A binder at this site has to cover exposed methionine, leucine, valine and isoleucine side chains while also accommodating nearby acids, lysines and polar backbone groups. Burying the greasy parts is generally favorable, but burying a polar group without a partner carries a cost. The target is a DUF4406 domain-containing protein from Bacillota, possibly just one domain of it, and the binder is an 83-residue minibinder. All structures and binding effects here are model predictions, not experimental findings.

Target: MRIYISGAITGTNDYMQRFLKAEETLKNDYSVVNPAVVCSMLPINFTHSEYMDVCLVLLEKCDSIYMLKGWETSKGANIELTYAKNRKMNILYEENEDER

Starting binder: HLSPEEREALREAYRKALPKLRAQAEALREVLDRTQRRYMRTWLRRLEAAIETGDLEDAERQHNLASNMVAFGIEKAEKLAAQ

The binder faces the target mainly with its second and third helices. Each variant is built on and compared with the template, meaning the best design so far. Mutations are always in the binder.

## Variant 1: position 76

K to E at position 76 comes out far behind in the prediction. In the template, this third-helix lysine forms a salt bridge with target E24, although it also lies near target K27. Glutamate would put acid against acid, a likely source of the trouble, but the variant has no reliable pose to inspect.

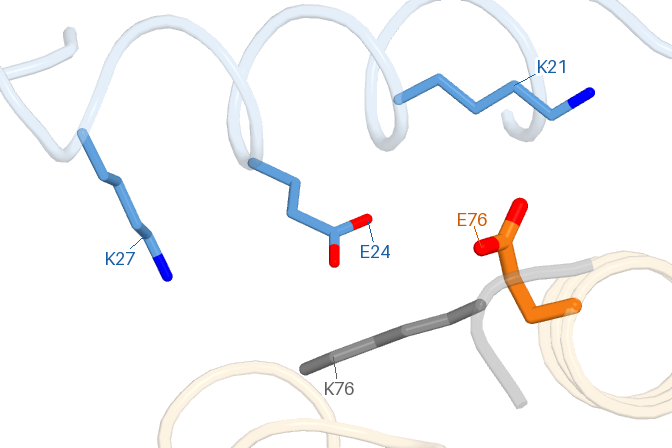
K to E at position 76 near target K21, E24 and K27, with the old side chain gray, the new one orange and target residues blue. Each close-up shows one of several predicted models, with close polar atoms joined by dashes; the discussion ignores those that don't recur across predictions.

## Variant 2: positions 39 and 68

With Y to P at position 39 and N to L at position 68, the modelled interface deteriorates sharply. The proline, in the second helix, keeps target V37 and reaches M41 but loses L20. The leucine, in the third, cannot make the asparagine's hydrogen bonds to the backbone of target N13, M16 and Q17, and only grazes them. Proline also tends to disrupt helices, so either mutation could be responsible.

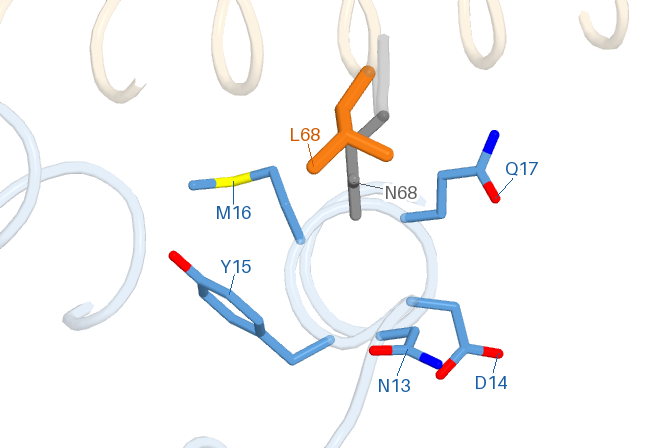
N to L at position 68, beside target residues N13 through Q17.

## Variant 3: position 39

Y to W at position 39 falls well behind in the prediction. Tryptophan keeps the tyrosine's contacts with target L20 and V37 and adds M41. However, binder Q36 loses its hydrogen bond to target E24, and binder R46 and L65 lose their methionine contacts. The larger ring may shift how the helices sit.

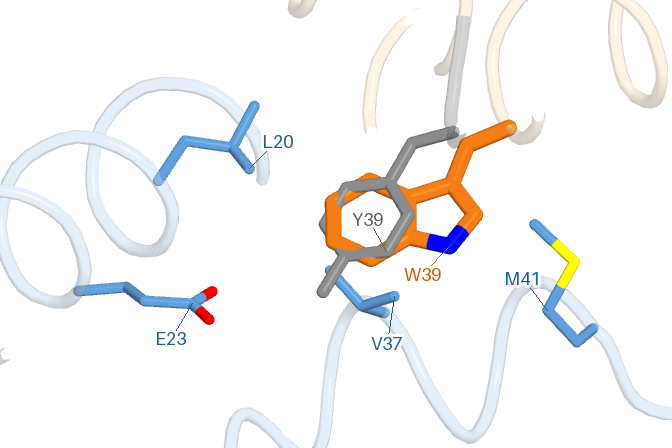
Y to W at position 39, with target L20, E23, V37 and M41.

## Variant 4: positions 64 and 71

Combining N to F at position 64 with A to N at position 71 makes the modelled interface deteriorate badly. Both are in the third helix. The phenylalanine reaches target N13 and Y15 from a position that had no steady contact, while the asparagine largely loses the alanine's fit against target Q17. Their separate effects are unknown.

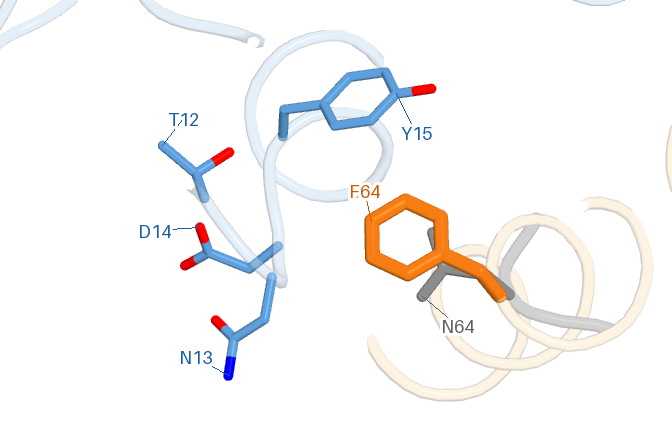
N to F at position 64, near target T12, N13, D14 and Y15.

## Variant 5: positions 36 and 76

Q to E at position 36, together with K to R at position 76, comes out behind in the prediction. Arginine preserves the salt bridge to target E24, though not the lysine's close packing. On the second helix, position 36 trades a hydrogen bond to E24 for a like charge beside it. Repulsion is plausible, but the arginine may contribute too.

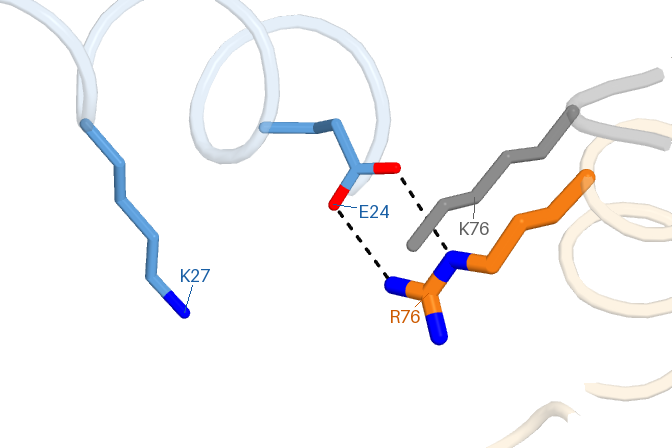
K to R at position 76, with target E24 and K27.

## Variant 6: position 43

The modelled interface deteriorates greatly with W to M at position 43. This second-helix tryptophan lies against target M16, S40 and M41 and hydrogen-bonds to S40. Methionine only brushes M41. Hydrophobicity alone seems insufficient here, since the ring supplies both a broad surface and a hydrogen-bond donor.

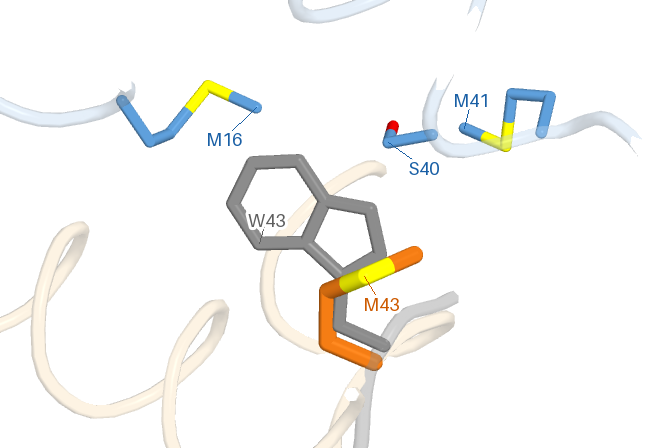
W to M at position 43, facing target M16, S40 and M41.

## Variant 7: positions 57 and 61

E to Q at position 57 plus R to K at position 61, both in the third helix, lands far behind in the prediction. Position 57 gives up only a faint contact with target I44. The lysine keeps I44 and hydrogen-bonds to target Y51, but loses the arginine's bonds to the backbone of C39, S40 and L42. That is the more conspicuous loss, though the pairing prevents assigning blame.

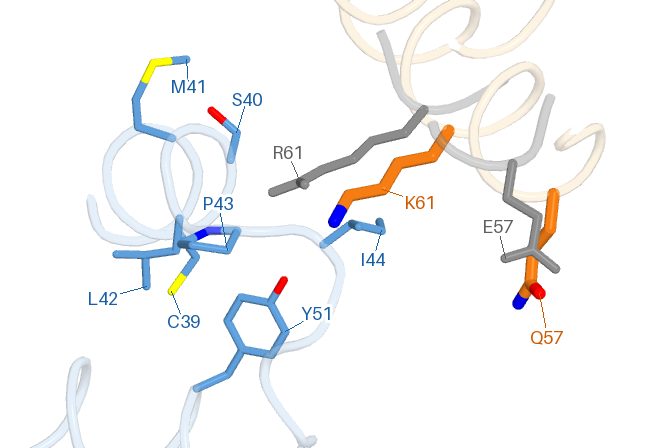
R to K at position 61 and E to Q at position 57, near target C39 through I44 and Y51.

## Variant 8: position 33

After D to I at position 33, the modelled interface deteriorates substantially. This loop aspartate sits near target E24, a like charge, but forms a salt bridge with K27. Isoleucine rests against E24 and gives up the bridge, while binder R46 and N68 each lose a bond to the target backbone. The salt bridge appears to be worth the nearby repulsion.

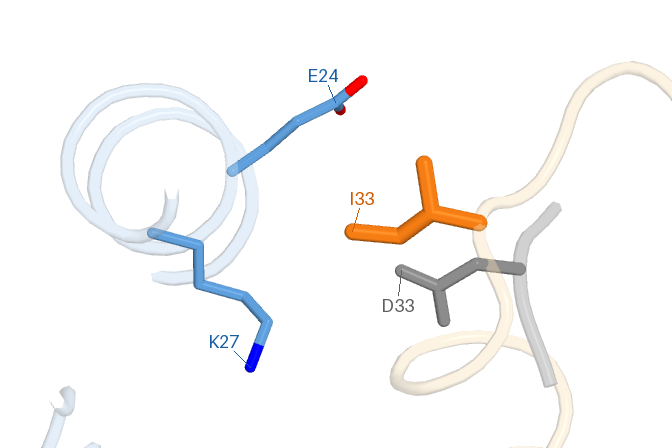
D to I at position 33, beside target E24 and K27.

## Variant 9: position 68

N to W at position 68 ends up a long way behind in the prediction. The ring spreads over target N13, Y15, M16 and Q17 and retains the backbone hydrogen bond to N13, but those to M16 and Q17 disappear. This is the start of a target helix, where backbone NH groups typically need acceptors, and tryptophan's side chain offers none.

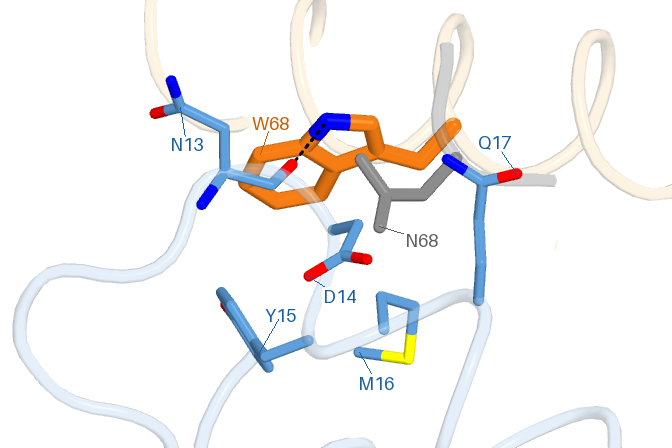
N to W at position 68, with target N13 through Q17.

## Variant 10: position 57

For E to L at position 57, the modelled interface deteriorates severely, leaving no trustworthy pose. The glutamate has only marginal contact with target I44, so leucine might seem a natural partner. The contacts do not explain this result.

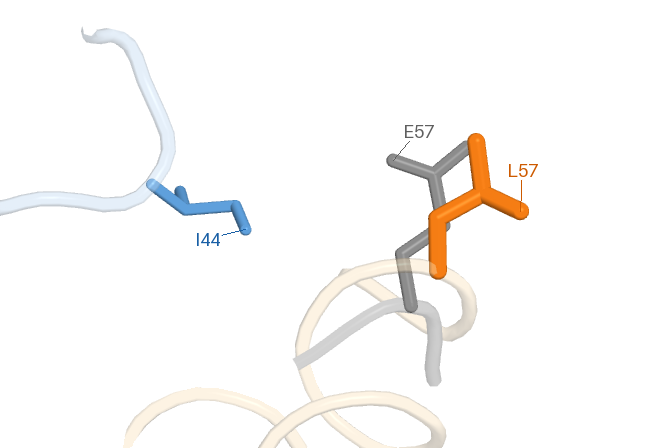
E to L at position 57, near target I44.

## Variant 11: position 72

F to L at position 72 comes out well behind in the prediction. The third-helix phenylalanine spans target L20, K21 and E24, whereas leucine reaches only L20 and K21. Binder Q36, W43 and R46 also lose contacts, suggesting that the ring helps seat the neighboring helix.

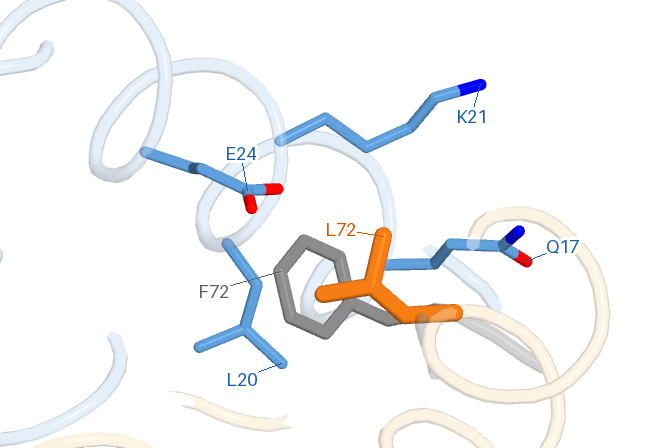
F to L at position 72, with target Q17, L20, K21 and E24.

## Variant 12: position 68

With N to Q at position 68, the modelled interface improves, and this variant becomes the template. Glutamine keeps an amide but reaches one carbon farther, bonding to the backbone of target Y15, M16 and Q17 in place of N13, M16 and Q17. It plausibly caps that helix more comfortably, which neither leucine nor tryptophan can do. Binder Y39 gains a hydrogen bond to target E23, while binder R46 and E75 lose theirs to S40 and Q17.

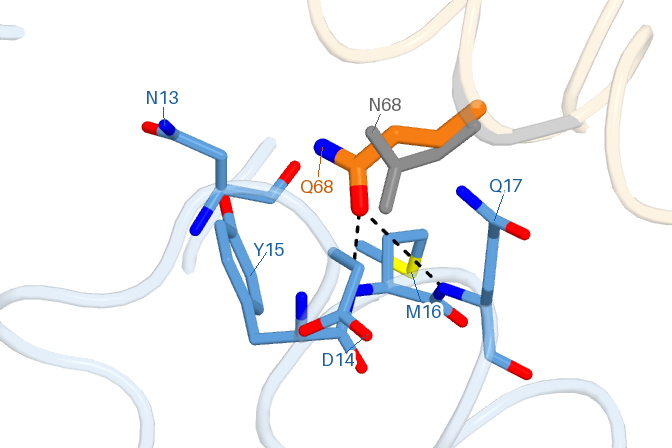
N to Q at position 68, beside target N13 through Q17.

## Variant 13: position 61

R to A at position 61 drops far behind in the prediction. In this template, the arginine lies along target I44 and bonds to the backbone of L42. Alanine loses the bond and scarcely reaches I44, and binder Y39 loses target L20 and E23. A longer side chain may be needed to hold this end of the interface.

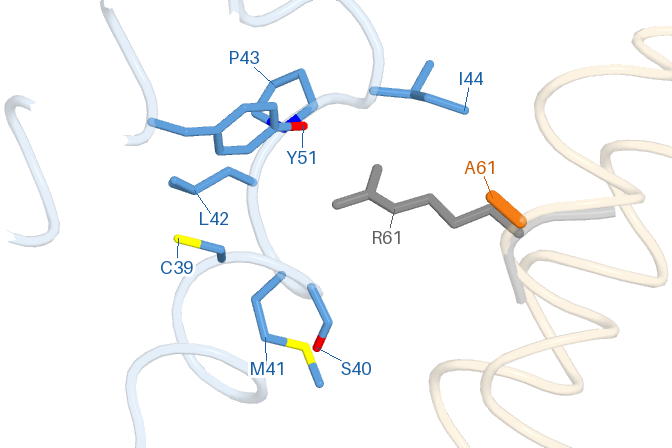
R to A at position 61, near target C39 through I44 and Y51.

## Variant 14: positions 42 and 58

T to S at position 42 with D to L at position 58 comes out ahead in the prediction, and both mutations join the template. The second-helix serine keeps the threonine's contact with target M41. The third-helix leucine settles against target I44, which the aspartate hardly reached. That hydrophobic pairing is an appealing explanation, but neither mutation is tested alone.

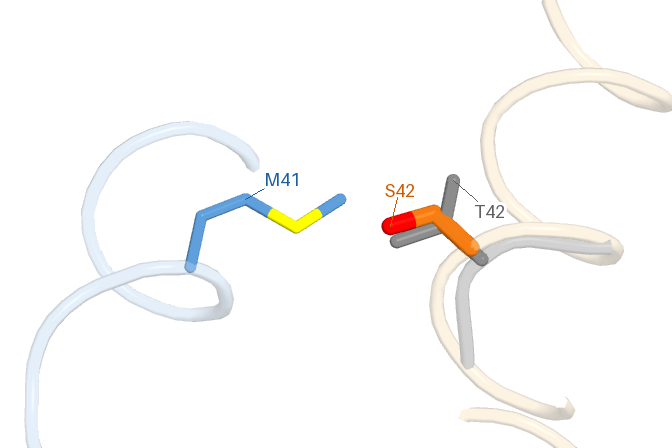
T to S at position 42, next to target M41.

## Variant 15: positions 61 and 72

Pairing R to F at position 61 with F to N at position 72 makes the modelled interface deteriorate drastically, with no dependable pose. Phenylalanine cannot reproduce the arginine's hydrogen bonds, now to target Y51 and the backbone of S40 and L42. Asparagine removes the ring covering target L20 and K21. Either loss might be enough.

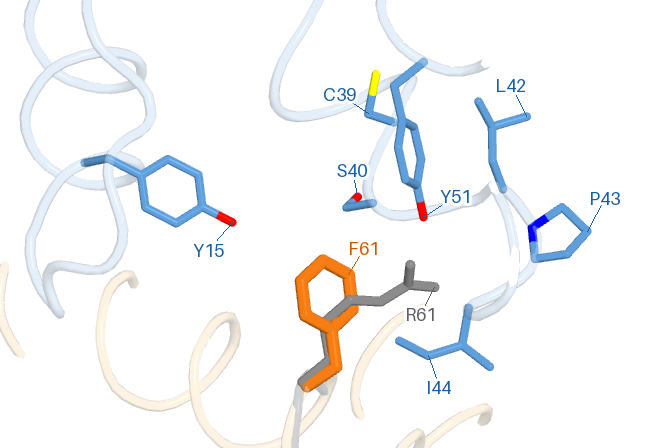
R to F at position 61, laid onto the earlier design's pose, near target S40, L42, I44 and Y51.

## Variant 16: position 57

E to Q at position 57, on its own, comes out about level in the prediction, so the template stays. Both side chains rest against target I44, and the charge looks dispensable. This points toward the lysine as the problem in variant 7, although that variant used an earlier template.

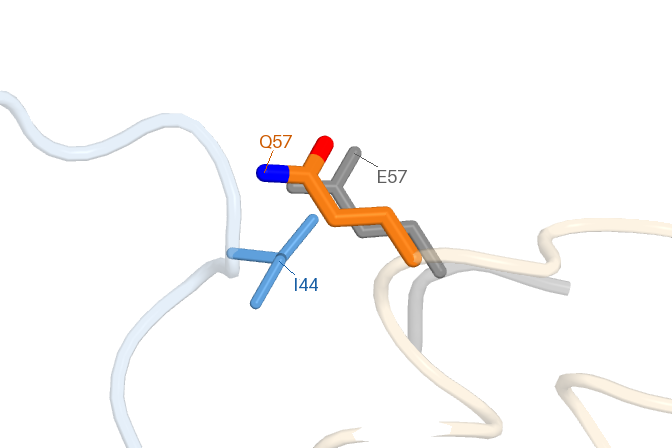
E to Q at position 57, beside target I44.

## Variant 17: position 61

R to H at position 61 leaves the modelled interface essentially as good as before, and the template keeps arginine. Histidine holds on to target I44 but makes none of the arginine's hydrogen bonds, so these cannot be indispensable in this template. Binder L58 may now share the work at I44, but the contacts leave unclear why histidine is tolerated when lysine apparently was not.

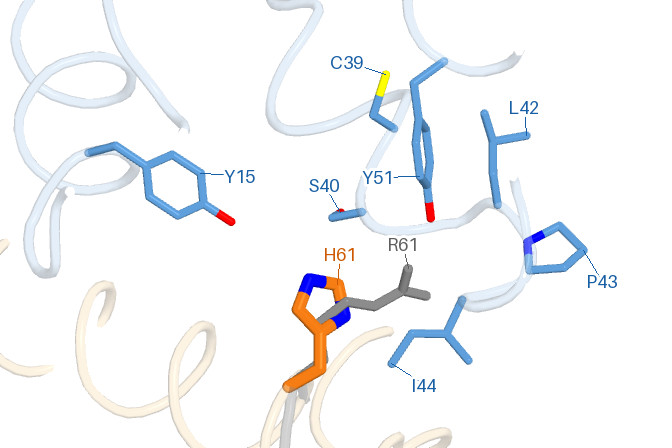
R to H at position 61, near target S40, L42, I44 and Y51.

## Variant 18: position 76

The prediction puts K to Y at position 76 far behind, without a convincing pose. Tyrosine cannot replace the lysine's salt bridge to target E24. Together with the glutamate result, this suggests that the position needs a positive charge.

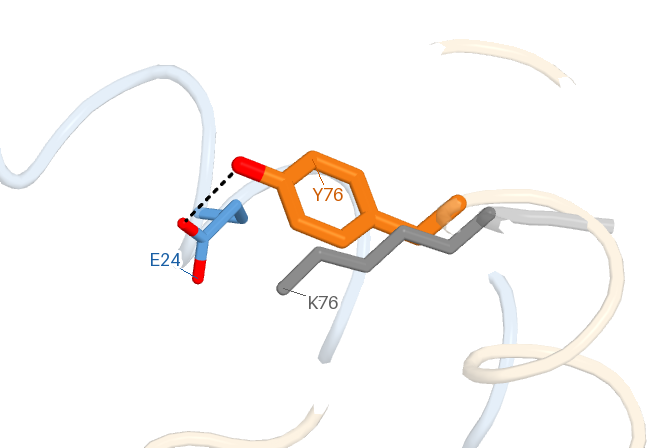
K to Y at position 76, facing target E24.

## Variant 19: position 39

Y to E at position 39 causes the modelled interface to deteriorate steeply, and no pose can be trusted. The tyrosine covers target L20 and V37 and hydrogen-bonds to E23. Glutamate would probably cover that hydrophobic patch poorly while repelling E23.

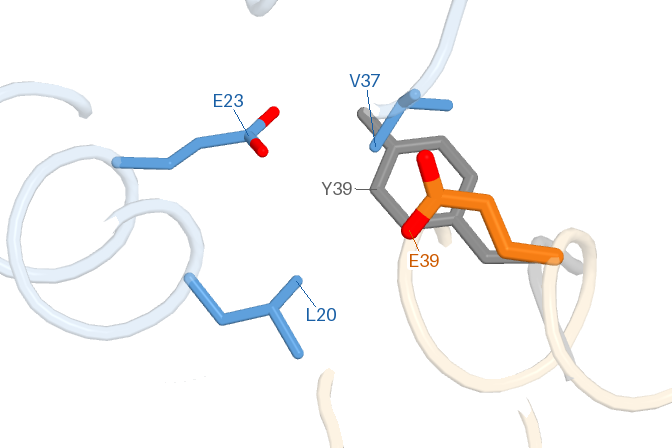
Y to E at position 39, laid onto the earlier design's pose, with target L20, E23 and V37.

## What the predictions favor

The best design overall is variant 14, which carries N to Q at position 68, T to S at position 42 and D to L at position 58. It comes out far ahead of the starting binder in the prediction, with a confidently modelled interface.

Final binder: HLSPEEREALREAYRKALPKLRAQAEALREVLDRTQRRYMRSWLRRLEAAIETGDLELAERQHNLASQMVAFGIEKAEKLAAQ

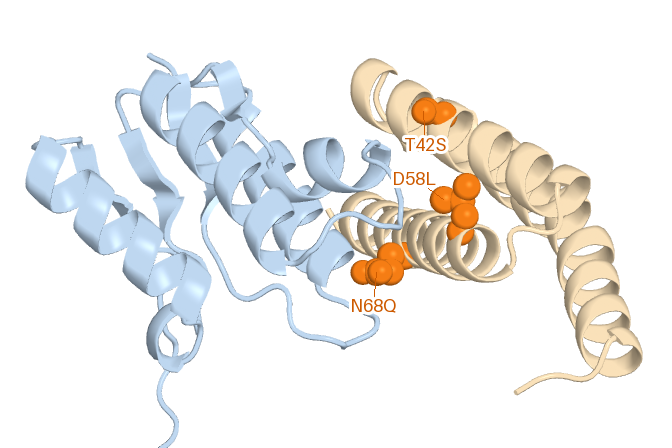
The whole final complex, with the target pale blue, the binder pale orange and side chains that differ from the start as orange spheres.

The predictions favor well-fitted aromatics over the hydrophobic center: binder W43 against target M16, S40 and M41, Y39 across L20, V37 and E23, and F72 over L20 and K21. Binder position 68 does best with a glutamine amide facing the backbone of target Y15 and M16. Near target I44, the favored binder has R61, with histidine tolerated, and L58, which arrived together with S42. Along the charged edge, the model prefers binder K76 opposite target E24 and binder D33 opposite target K27.

The predictions argue against breaking those salt bridges, adding acids beside target E23 or E24, shrinking the central aromatics or cutting position 61 back to alanine. Extra hydrophobic surface is no general remedy either: tryptophan at 39 or 68 and leucine at 57 all come out far behind.